Researcher: The target is a DUF2591 domain-containing protein from Morganellaceae, possibly a single domain of it: MKIKTSKLTGRALNYAVALAVGGYELIPVPPDIDGKNEGMVLAPVGYLENGYTFPPKGGLRIDFFVKQYSSDWRECGELINNYWIDLMFEEVEGVNYCYASPPHLMGDYATANTAQEAICRAVVMLGVGNEVEIPEELINAN

The starting design is a 66-residue minibinder: NRSEEVKEGLRLLEDYADRGGDKSLIEKFWDIHVGDIEDDEEYEEYINTPKFVFFLFKALRYLATQ

Predicted structure:
């Protein structure tokens, strides 16, 4: 489902950041003991080639390996550094806004009520664009 | 004075285009930050906001490093 970058939050936003920064590939969940393969996972490139295993069944979701970019300041802070994100804050009619602007886009910017969300949306805007294909299971997810 | 700062910044944008700069970058700036503001009074009020001034000079810094 295509979602506007300006509307991304939570797990959908984290997923979109993973697409923007790269280093992931969408692969089928490995077959269970019954030889069934149900669903997809966005995994680090080369994960299976390096002999890593998946967690027990029942816990694996499409975004299992996706970092918590929009809620973990360590991950979000790396985005600021890696993408040279400029931040501006302002209060409009009692509501706080953050404007996050990547370089080289003539001052284009993402908006959110928190810096972390704005930074992540700016990275998505830079690496993907103004719309992102989001798996249905992440729509309205926490 | 913010009004004078804005006027100088806008002059520098125009100068970039007049000296053979990439006009598509200037058009992109206007589309992003001014959009479809049609009312002259609304436009004059907006270009004097801290938000517009911040992004105007951010864009100018980018152009200067090319």

How does it sit?

Modeller: Every structure and binding effect here is a model's prediction, with no experiment behind it. Binder helices 2 and 4 meet a target loop running from P102 to Y109 and the neighbouring strands. The binder's L25, K28, F29, A59, Y62 and L63 surround target M106, while I32 touches target D108 and H33 hydrogen-bonds to the loop's backbone. Toward the strands, binder K51, F54 and F55 cover target M88, Y99 and Y109 between them, and K58 forms a salt bridge with target D86.

Researcher: What happens with I32Y and P50N in the binder?

Modeller: That variant scores far below the starting design, and its placement on the target is uncertain. In the start, I32 rests against target D108, and P50, in helix 4, only grazes target M88. Tyrosine may be too bulky beside the loop, or losing proline's rigidity may unsettle the helix.

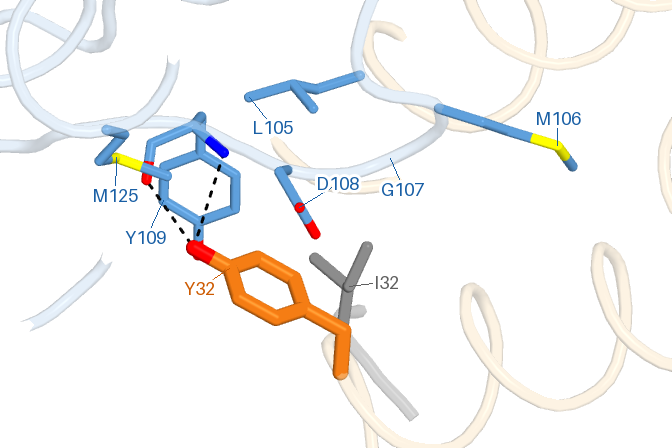
Binder I32Y beside target M106, D108 and Y109, with the old side chain gray, the new one orange and target residues blue. Dashes in these pictures mark polar contacts in a single prediction; a bond that most other predictions lack is treated as absent in the text.

Researcher: And L25E with L63I?

Modeller: This pair scores above the start and becomes the current lead. Both positions trade target M106 for L105. Binder D22 and I26 also reach L105 and I32 gains M106, while A59 and Y62 lose M106 and K58 loses target G107. Glutamate's carbon stem can lie against leucine with its charge exposed, and isoleucine stays hydrophobic. Enclosing L105 plausibly explains the gain, though neither mutation can be credited alone.

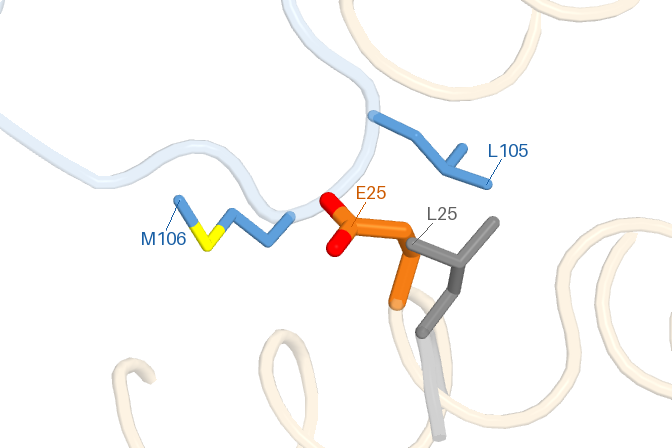
Binder L25E with target L105 and M106.

Researcher: How about E27D and Y62F?

Modeller: The variant scores about level with the current lead, so neither mutation is kept. Position 27, in helix 2, has no lasting target contact with either acid. F62 retains the tyrosine's contacts with target H104 and L105 and adds P103, which suggests that the hydroxyl is dispensable.

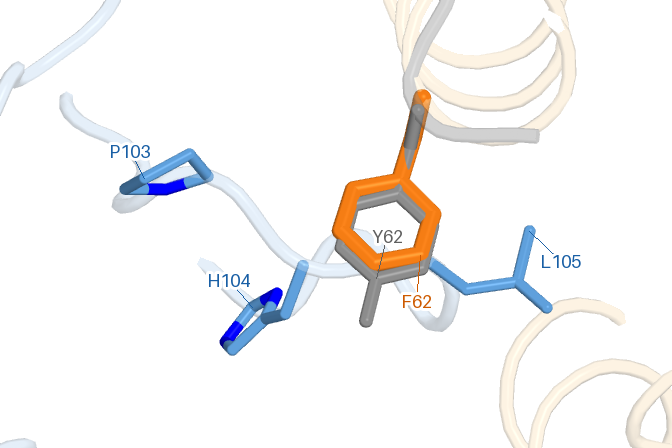
Binder Y62F near target P103, H104 and L105.

Researcher: What do F29W and Y62K give?

Modeller: They score well below the current lead, with no reliable binding arrangement. In the lead, F29 presses against target M106, and Y62 against H104 and L105. Tryptophan could crowd the methionine, while lysine replaces a flat ring with a flexible, charged chain poorly suited to covering leucine.

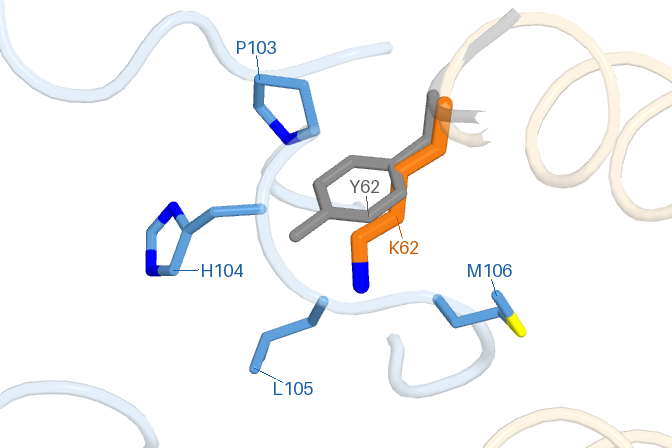
Binder Y62K alongside target H104, L105 and M106.

Researcher: Suppose the mutations are E25K and A59F.

Modeller: The result scores far below the current lead, and the model cannot settle on a complex. Before the change, E25 touches target L105 and A59 just brushes it. A phenyl ring may not fit where a methyl group sits, and reversing the charge at 25 could also cost something.

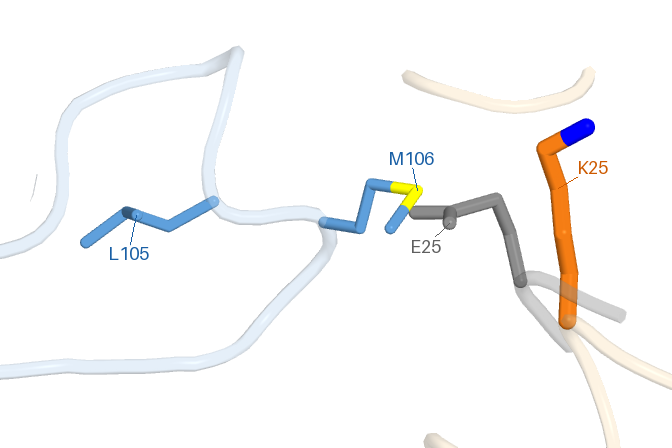
Binder E25K next to target L105 and M106.

Researcher: What about H33V with K51W?

Modeller: This scores a long way below the current lead, and its docking is doubtful. The lead's H33 hydrogen-bonds to the backbone of target M106 and G107, which valine's side chain cannot do. K51 lies along target Y99 and Y109 and hydrogen-bonds to the latter, a reach that rigid tryptophan probably cannot copy.

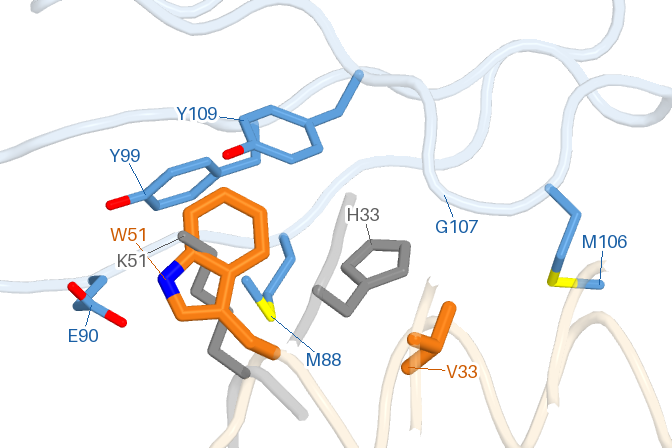
Binder K51W and H33V with target Y99, M106, G107 and Y109.

Researcher: How do I26R and K58H fare?

Modeller: Together they score far below the current lead, leaving the binder's position unresolved. Arginine brings charge to where I26 meets hydrophobic target L105. Histidine, shorter than lysine and mostly neutral, seems unlikely to keep both K58's salt bridge to target D86 and its hydrogen bond to the P102 backbone.

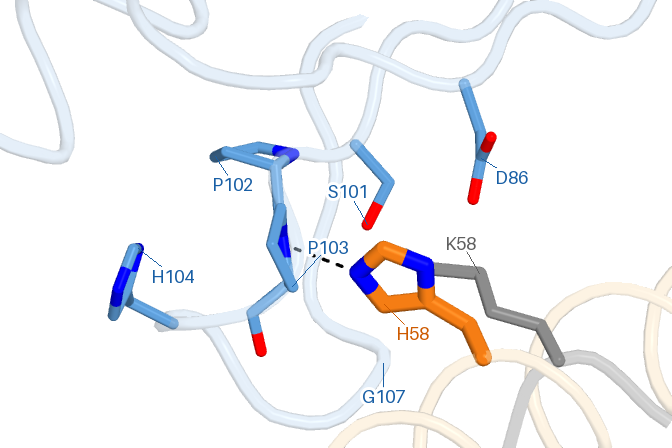
Binder K58H near target D86, S101 and P102.

Researcher: And I32K plus K51F?

Modeller: That combination scores well below the current lead and has no dependable fit. In the lead, I32 nestles among target M106, D108 and Y109, so lysine might pair with the aspartate but sacrifice compact hydrophobic packing. Phenylalanine at 51 could suit the target's tyrosines, yet it cannot supply the hydrogen bond to Y109.

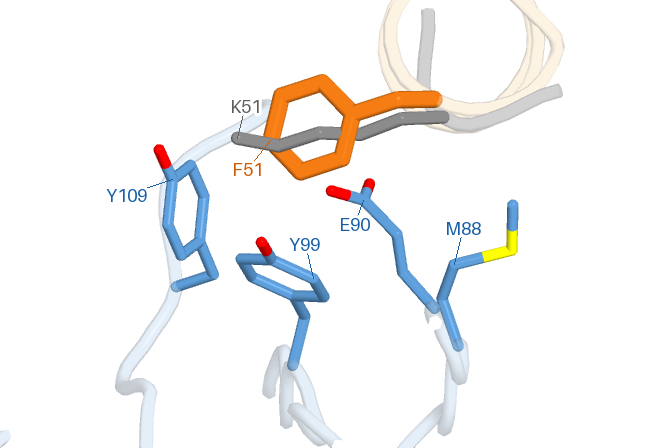
Binder K51F beside target M88, Y99 and Y109.

Researcher: What comes of E25L and W30L?

Modeller: A score far below the current lead, with the complex poorly defined. E25L restores the starting residue where glutamate touches target L105. W30, in helix 2, has no persistent target contact, so shrinking it might disturb the binder's own packing. The contacts alone don't explain this result.

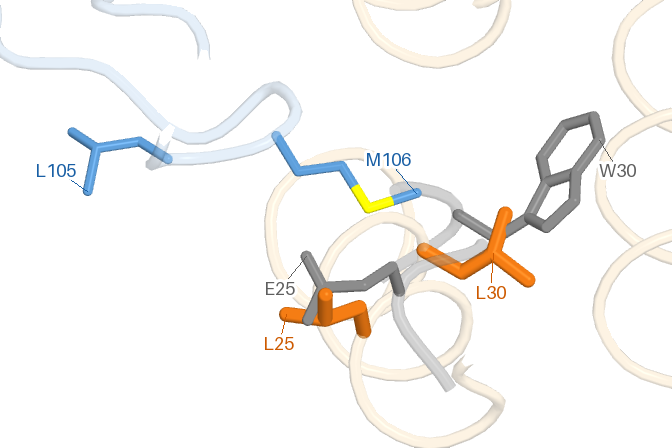
Binder E25L and W30L, with target L105 and M106.

Researcher: What is the effect of I26V and Y46I?

Modeller: The variant scores far above the current lead and takes its place, carrying L25E and L63I forward too. Valine, one carbon smaller, keeps the contact with target L105. Binder Y16, from helix 1, and A59 now rest against that leucine, while D22 leaves it. Position 46, in helix 3, makes no steady contact before or after. The smaller valine may let L105 settle among the helices, or I46 may help the fold, but their shares can't be separated.

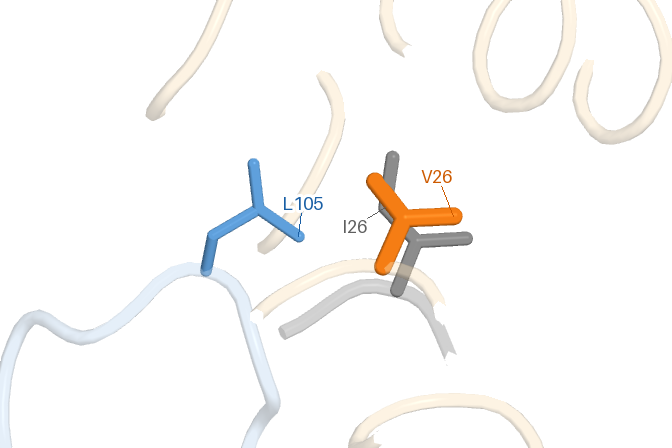
Binder I26V against target L105.

Researcher: How does K58R do with Y62E?

Modeller: It scores far below the new current lead, and no convincing complex emerges. Arginine keeps the charge, but its broad tip may not fit where K58 joins target D86 and the P102 backbone. Glutamate at 62 removes a ring from target L105 and puts an acid in its place.

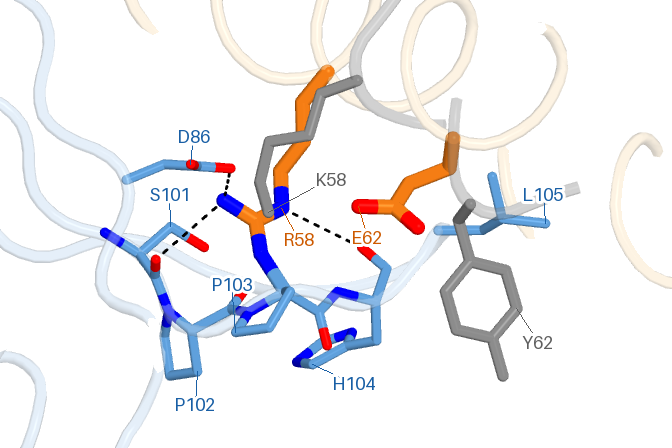
Binder K58R and Y62E with target D86, P102 and L105.

Researcher: And E25L paired with K51E?

Modeller: These score well below the current lead, with an uncertain placement. E25 now contacts both target L105 and M106, and branched leucine may fit there differently. Glutamate at 51 is shorter than lysine and opposite in charge, so it probably loses the contacts with target Y99 and Y109.

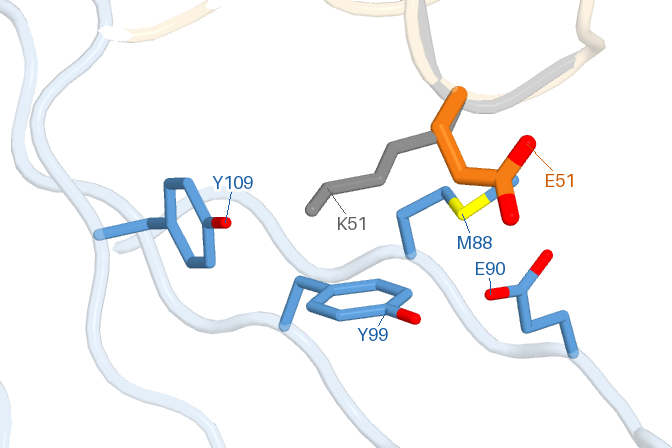
Binder K51E near target Y99 and Y109, with the variant laid onto the earlier design's pose.

Researcher: What if E25L comes with R11E?

Modeller: Far below the current lead is where that scores, again without a trustworthy arrangement. R11, in helix 1, has no regular target contact, so suspicion falls on losing E25 beside target L105 and M106. Every E25L variant so far does poorly, although here the charge reversal could also weaken the binder's fold.

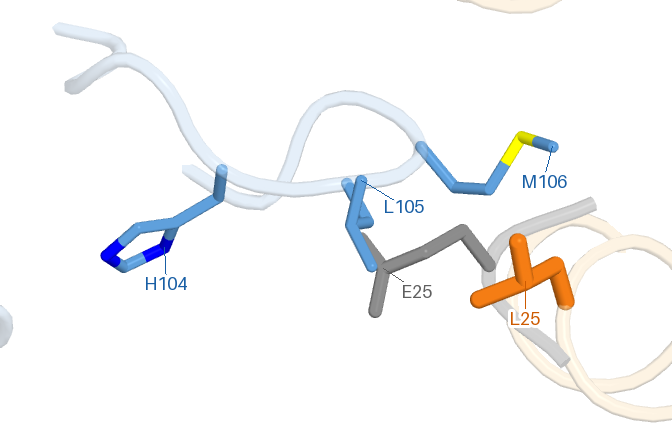
Binder E25L beside target H104, L105 and M106.

Researcher: What about V26H and F55I?

Modeller: The pair scores a long way below the current lead and cannot be placed with confidence. Histidine is larger and more polar than the valine touching target L105. F55 spreads across target S101, G107 and Y109, and isoleucine lacks the flat face that likely suits a surface exposed by glycine.

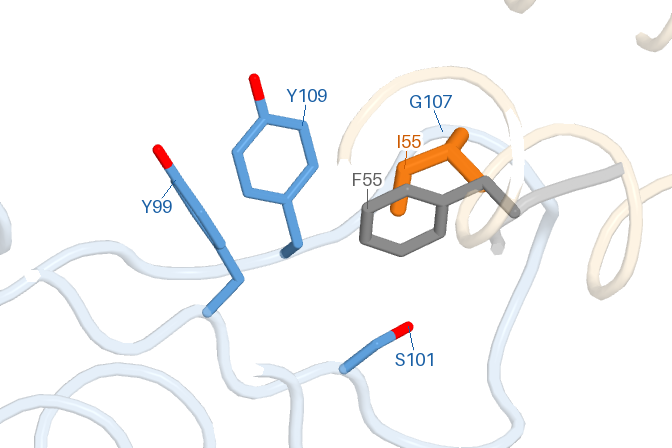
Binder F55I with target S101, G107 and Y109.

Researcher: And F29W with F55Y?

Modeller: This variant scores far below the current lead, its binding mode unclear. Both positions stay aromatic but grow. F29's site against target M106 may lack room for tryptophan, and F55's site by target S101, G107 and Y109 may leave a new hydroxyl buried without a partner.

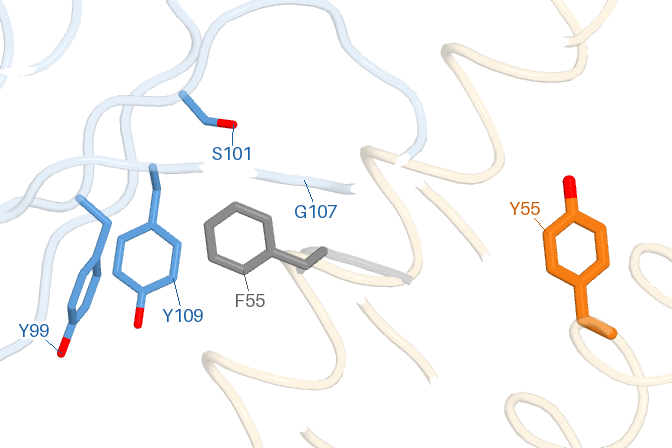
Binder F55Y near target S101, G107 and Y109, with the variant laid onto the earlier design's pose.

Researcher: How do R61S and Y62W turn out?

Modeller: They score well below the current lead. Serine at 61, in helix 4, loses arginine's salt bridge with target D86. W62 keeps target L105 and adds H104, while binder F55 gains target Y99 and A59 loses L105. The added contacts may not repay the missing charge pair, or the larger ring may disturb the fit around L105.

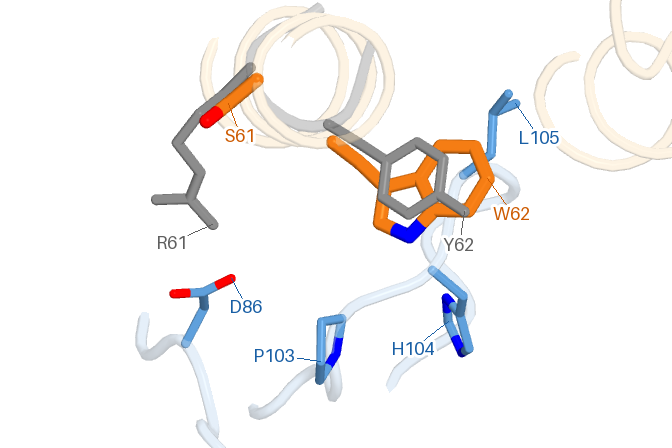
Binder Y62W and R61S with target D86, H104 and L105.

Researcher: What happens with F29I and F54E?

Modeller: Their score lands far below the current lead, and the model finds no firm placement. Isoleucine removes the ring against target M106, a favourable partner for methionine's sulfur. Glutamate puts a charge where F54 covers target L87 and M88, close to acidic D86, which could repel it.

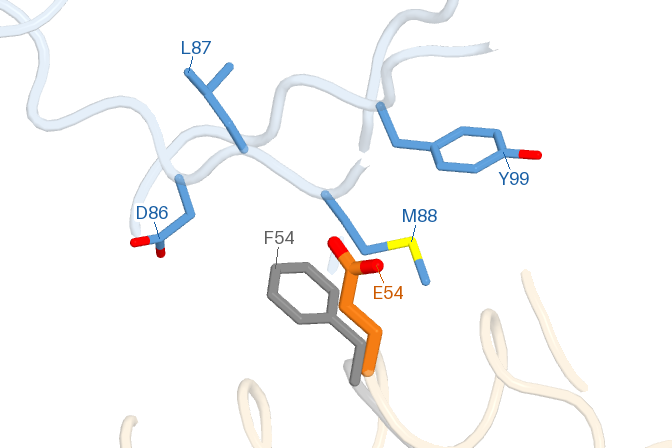
Binder F54E by target D86, L87 and M88, with the variant laid onto the earlier design's pose.

Researcher: And L13E alongside K58R?

Modeller: That scores far below the current lead, with the docking in doubt. L13, in helix 1, only skims target L105, but an acid there could disrupt the binder's hydrophobic packing. Both K58R variants do poorly, hinting that the site at target D86 and P102 wants lysine's shape as well as its charge, though the mutation never appears alone.

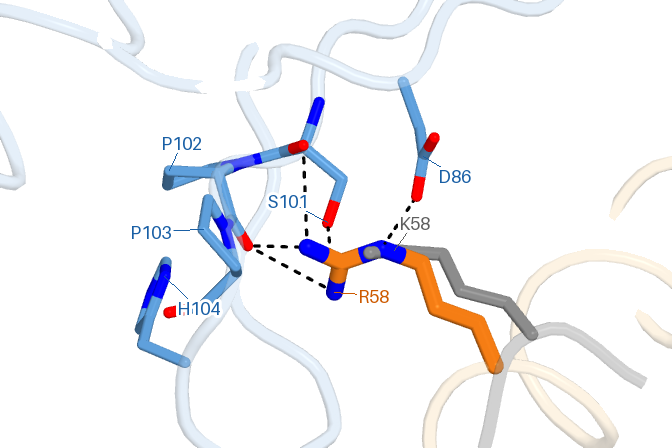
Binder K58R near target D86, S101 and P102.

Researcher: What about F29I and K51M?

Modeller: This variant scores well below the current lead and yields no credible complex. It again takes the ring away from target M106. Methionine resembles lysine's stem and might still lie along target Y99, but it lacks the amine that hydrogen-bonds to Y109. Either loss could be responsible.

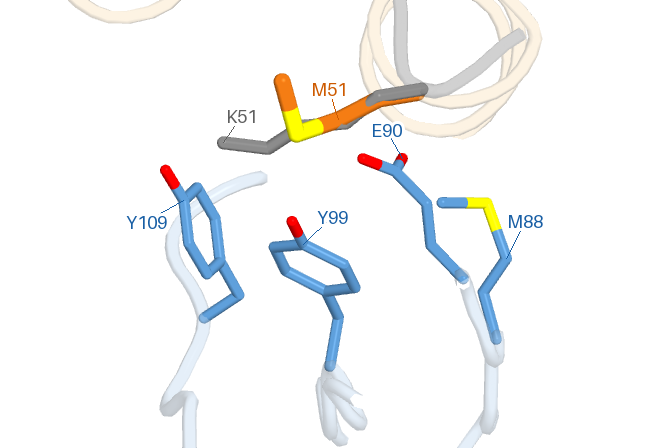
Binder K51M beside target M88, Y99 and Y109.

Researcher: Which design is best overall?

Modeller: The one carrying L25E, I26V, Y46I and L63I. It scores far above the start, and its predicted interface is confident. Its sequence is: NRSEEVKEGLRLLEDYADRGGDKSEVEKFWDIHVGDIEDDEEYEEIINTPKFVFFLFKALRYIATQ

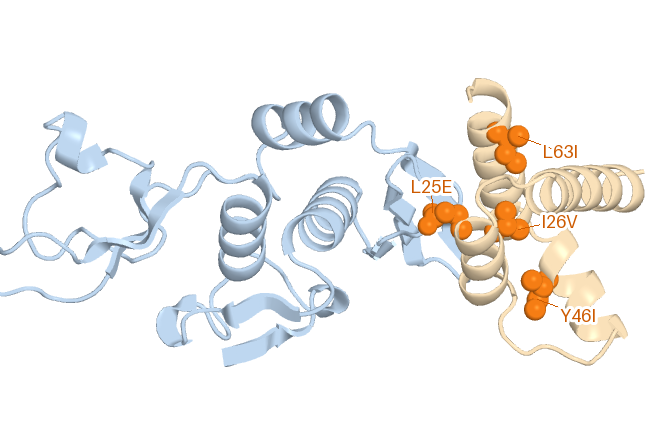
The whole final complex, with the target pale blue, the binder pale orange and side chains that differ from the start as orange spheres.

Researcher: So what does this target want from a binder?

Modeller: The predictions favor a snug, largely hydrophobic enclosure for its L105 and M106. Binder Y16, V26, A59, Y62 and I63 surround the leucine, K28, F29 and I32 meet the methionine, and E25 touches both. Small side chains appear to suit 26 and 59, and either tyrosine or phenylalanine suits 62. Phenylalanine is favored at 29, at 54 over target L87 and M88, and at 55 over target G107 and Y109.

Polar anchors complete the modelled interface: binder H33 to the loop backbone, K51 to target Y109, K58 to target D86 and the P102 backbone, and R61 to D86. The predictions argue against replacing these anchors or E25, enlarging the well-fitted rings, and putting charge at the hydrophobic positions. Since the mutations all come in pairs, each single-position preference remains an inference.